The target was a thermonuclease family protein from Bacillaceae.

Target sequence: MFSLLDVNKFSVKVTDVIDGDTFVGDINIFPFNITLVNQHFRVFGVDTPERNEEGYHEATEFTAHHIEGKELTVKIIEKDAFGRWLTTVMLDENVTLNDLLLREGLAVNWSKGHGKAKKKVEV

Starting minibinder sequence: SEEAEEMAKTMVAAFKIVEQHGDDRVSDMQKSGDPKAEEVKKRHEELMEKLQKQIEEFIEKYVLQ

All structures and outcomes described here were predictions, with no binding experiments behind them.

The first variant carried H21L, in the binder's first helix, and ranked far lower than the starting design. H21 had rested against target L36 and formed a hydrogen bond with target Q39, whereas the variant could not be placed reliably on the target. Leucine cannot hydrogen-bond through its side chain, so the polar link to Q39 may have been an important anchor.

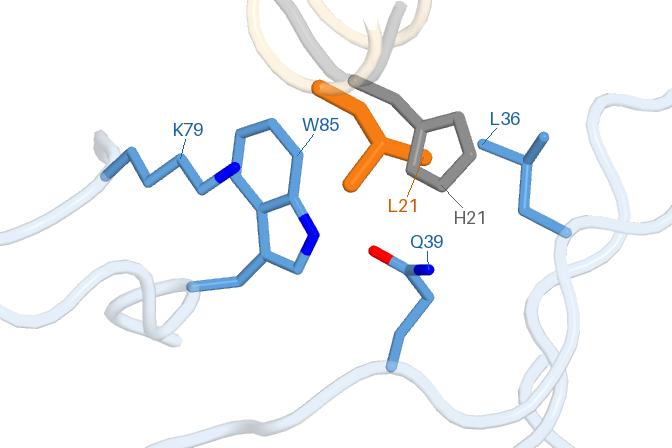
H21L near target L36, Q39, K79 and W85, with the old side chain in gray, the new one in orange and target residues in blue. In every panel, a dashed line is a polar contact in that particular model; the text follows the consensus of the predictions, so the two can differ.

A14S, also in the first helix, ranked higher and became the current lead. Alanine had touched target F10, P31 and F32, and serine kept P31 and F32. Those contacts did not explain the gain, although a small hydroxyl group could plausibly suit a spot beside the backbone of a target loop.

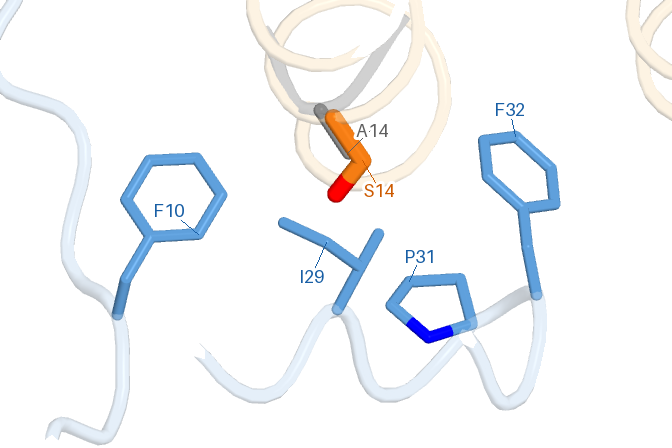
A14S beside target F10, I29, P31 and F32.

Adding T10R was expected to enhance affinity, and it was carried forward. Threonine had leaned on target P31. Arginine instead lay against target V7, F10 and F30 and hydrogen-bonded to the backbone of target D6, V7 and K9. Binder E6, M7 and A13 also gained contacts, while S14 lost target P31. Arginine probably suited the site by combining a long stem for packing with a tip that donates hydrogen bonds.

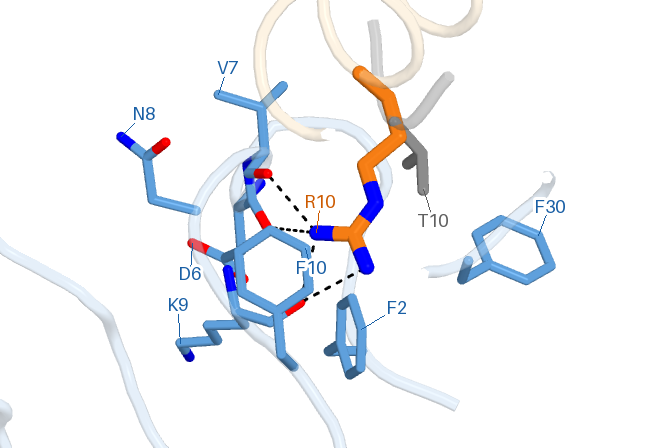
T10R among target D6, V7, K9, F10 and F30.

A variant combining E3W, M7V, R10E and S14Y ranked far lower than the current lead, and no dependable complex emerged for it. In the lead, binder E3 had grazed target L4, M7 had touched target F30, and S14 had acquired a hydrogen bond to the F30 backbone. Glutamate could not donate R10's hydrogen bonds, and tyrosine may have crowded position 14, but the four effects could not be separated.

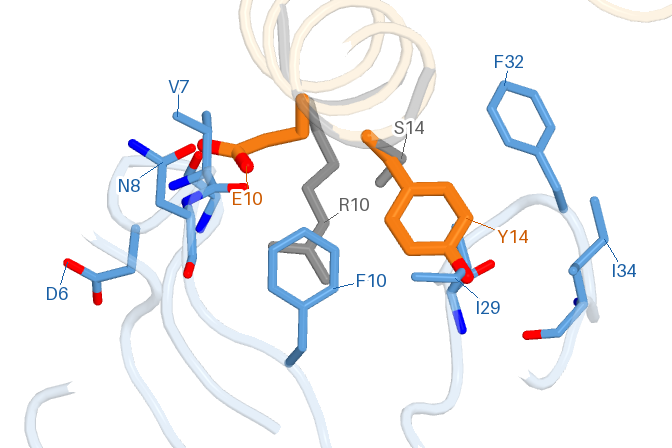
R10E and S14Y overlaid on the earlier design's pose, near target D6, V7, F10, I29 and F32.

F15Y left the ranking about where it was and was not kept. Either ring only brushed target F32, so the added hydroxyl apparently had little to engage. Some contacts made by binder E6 and R10 disappeared without an evident cost.

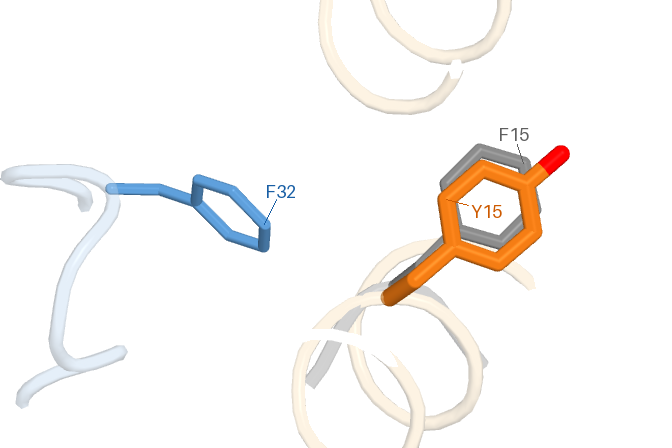
F15Y next to target F32.

In the second helix, L51R was expected to reduce affinity sharply. Leucine had packed against target F32 and I34, while arginine retained only F32, and binder E6, M7 and A13 lost contacts as well. Placing a charge against this hydrophobic patch was probably costly and may have disturbed the seating of the first helix.

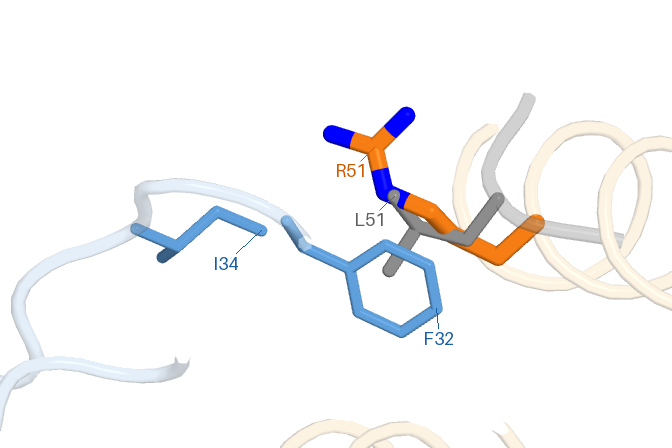
L51R facing target F32 and I34.

Together, E6Y, K9A, F15Y and K36N ranked higher, and all four entered the current lead. Binder E6 had touched target L5, whereas Y6 lay against target F2 and V7, hydrophobic partners suited to an aromatic ring. Binder positions 9 and 15 remained marginal, position 36 in the second helix still made no lasting contact, and R10 lost target F10. The new packing at Y6 offered a plausible explanation, but no variant tested that mutation alone.

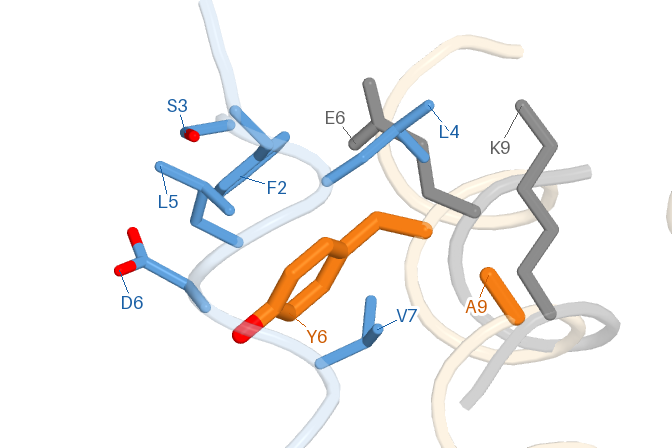
E6Y and K9A along the target stretch from F2 to V7.

R10L was expected to hurt binding. Arginine had contacted target V7 and F30 and hydrogen-bonded to the backbone of target K9, while leucine offered only packing, against target V7 and P31. Although some contacts appeared elsewhere, binder S14 lost its hydrogen bond, and M7 and I17 lost some packing. Hydrophobic contact alone seemed a poor substitute for arginine's reach and polar tip.

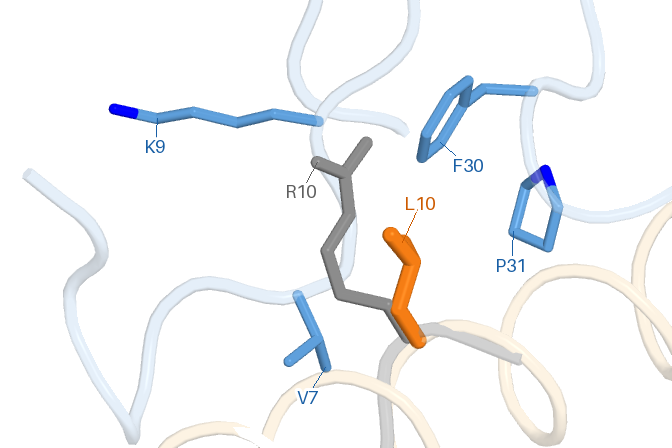
R10L with target V7, K9, F30 and P31.

The M7W variant ranked lower than the current lead. Tryptophan sat against target F30 as methionine had, but binder R10 lost its own contact with F30, and binder Q54 lost target F32. The rigid, bulky ring may have interfered with neighbors sharing this target loop, which flexible methionine could accommodate.

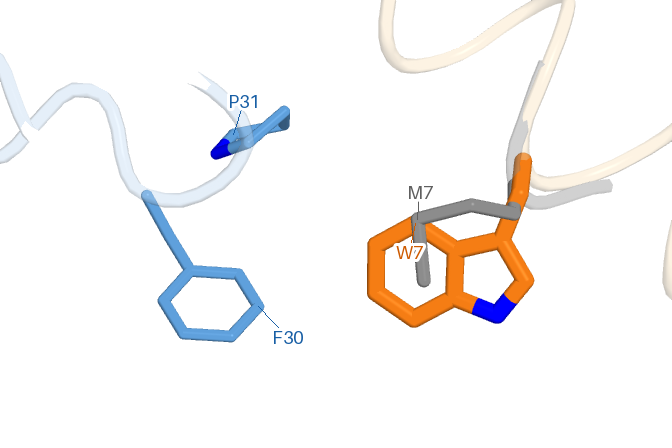
M7W beside target F30 and P31.

With E3D, A9T, R10E and M11I, the design ranked far lower, and its binding mode could not be modelled with confidence. Binder E3 and A9 had been peripheral, but R10 had bonded to the target backbone and M11 had covered target P31 and F32. Both variants containing R10E thus fared badly, consistent with an acid being unwelcome near backbone carbonyls. Neither isolated it, however, and branched isoleucine at position 11 could also have contributed.

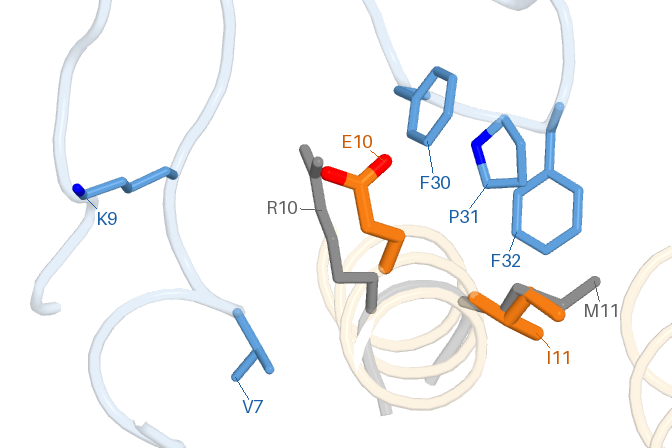
R10E and M11I overlaid on the earlier design's pose, near target V7, K9, F30, P31 and F32.

Near the binder's N terminus, E2L was expected to make little difference. Glutamate had only skimmed target F2, and leucine found no consistent partner, so the extra hydrophobic surface apparently went unused.

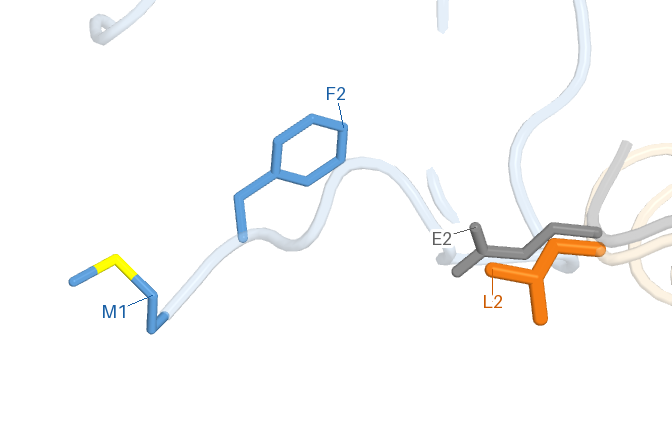
E2L near target M1 and F2.

E2F, at the same position, ranked about level with the current lead and was not adopted. Unlike glutamate, the ring packed against target M1, F2 and L5, and binder E5 also gained target F2. These contacts did not explain the flat result, though packing against a possibly mobile chain end may be worth little.

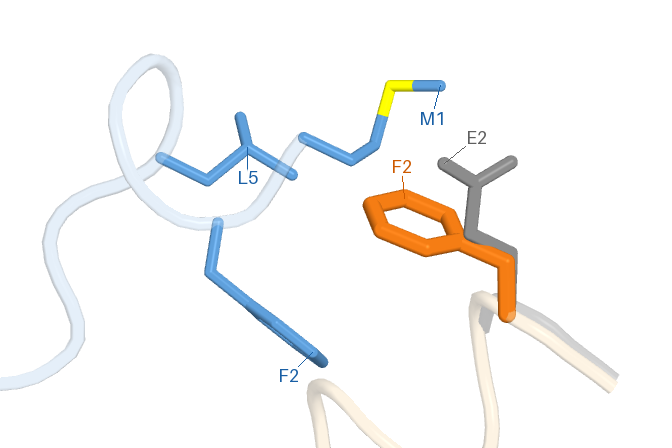
E2F with target M1, F2 and L5.

The ranking hardly moved with Q54E, in the second helix. Glutamine had rested on target F32, and glutamate scarcely reached it, suggesting that this contact contributed little.

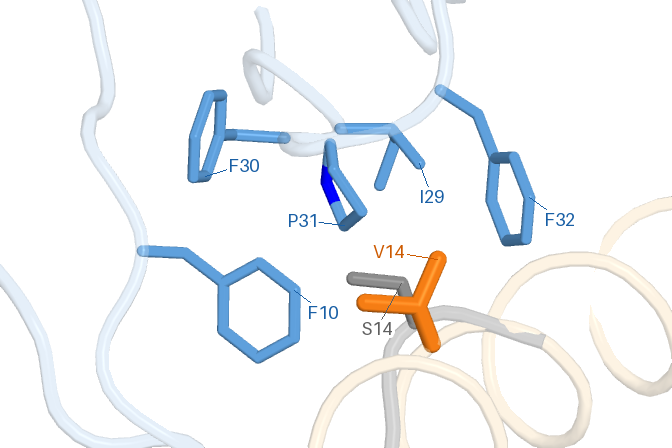
S14V near target F10, I29, F30, P31 and F32.

That mutation is considered again below; ahead of it in the order of testing came S14V, which ranked far lower than the current lead. Serine had hydrogen-bonded to the backbone of target F30 and touched F32. Valine packed against target F10, I29 and F32 but could not make that bond, and contacts shifted at binder Y6, M7, R10 and I17. The added packing apparently failed to repay the lost bond and the extra bulk. Q54E then followed, leaving the current lead in place.

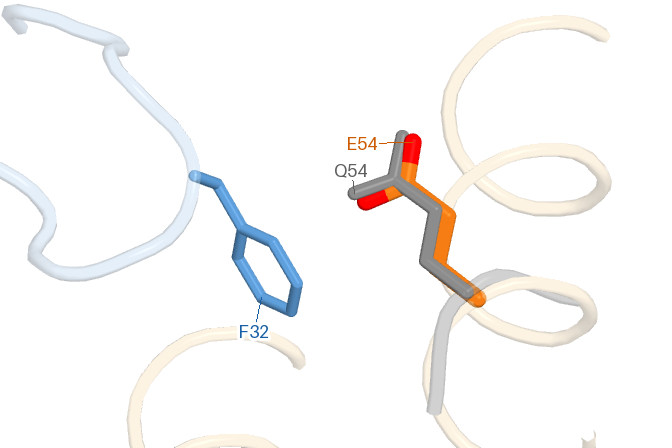
Q54E next to target F32.

Q54M was expected neither to help nor to hurt, and glutamine was retained. Methionine preserved the contact with target F32. With amide, acidic and hydrophobic side chains all ranking alike, this position appeared tolerant.

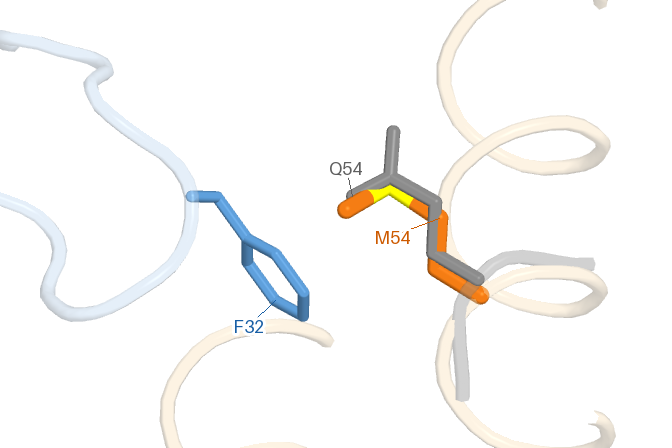
Q54M next to target F32.

S14N ranked lower than the current lead. Asparagine kept serine's hydrogen bond to the target F30 backbone and spread its packing across target F10, I29, F30 and F32, but binder R10 lost its bond to the backbone of target K9. Hydrogen bonding at position 14 therefore seemed most useful when it came from a small side chain.

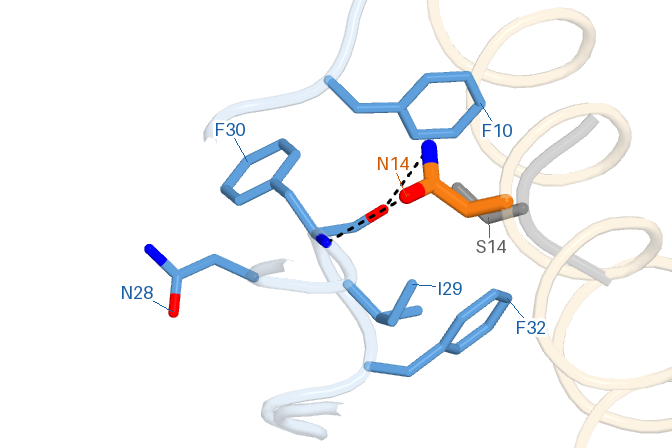
S14N among target F10, N28, I29, F30 and F32.

The best design overall carried E6Y, K9A, T10R, A14S, F15Y and K36N. It ranked far higher than the start, and its interface was predicted with confidence.

Final sequence: SEEAEYMAARMVASYKIVEQHGDDRVSDMQKSGDPNAEEVKKRHEELMEKLQKQIEEFIEKYVLQ

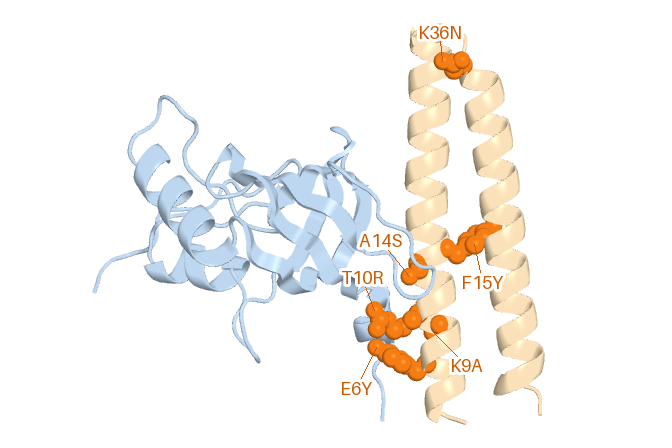
The whole final complex, with the target in pale blue, the binder in pale orange and the side chains that differ from the start as orange spheres.

The predictions favored a binder that combined hydrophobic packing with a few well-placed polar groups. Position 10 did best with arginine, which reached the target backbone, and position 14 with small, polar serine beside target F30. Histidine at 21 bonded to target Q39. Flexible methionine at 7 suited target F30, leucine at 51 suited target F32 and I34, and tyrosine at 6 met target F2 and V7, though its benefit was never isolated. Binder M11, I17, V18, L47 and I55 supplied further hydrophobic packing, Q20 lay against target K79 and W85, and D24 formed a salt bridge with K79, but none of these was varied alone.

The predictions disfavored leucine at binder positions 10 or 21, side chains larger than serine at 14, tryptophan at 7, arginine at 51 and, less certainly, glutamate at 10. Single mutations at 2, 15 and 54 mattered little, and extra contacts alone were no guarantee of a higher rank.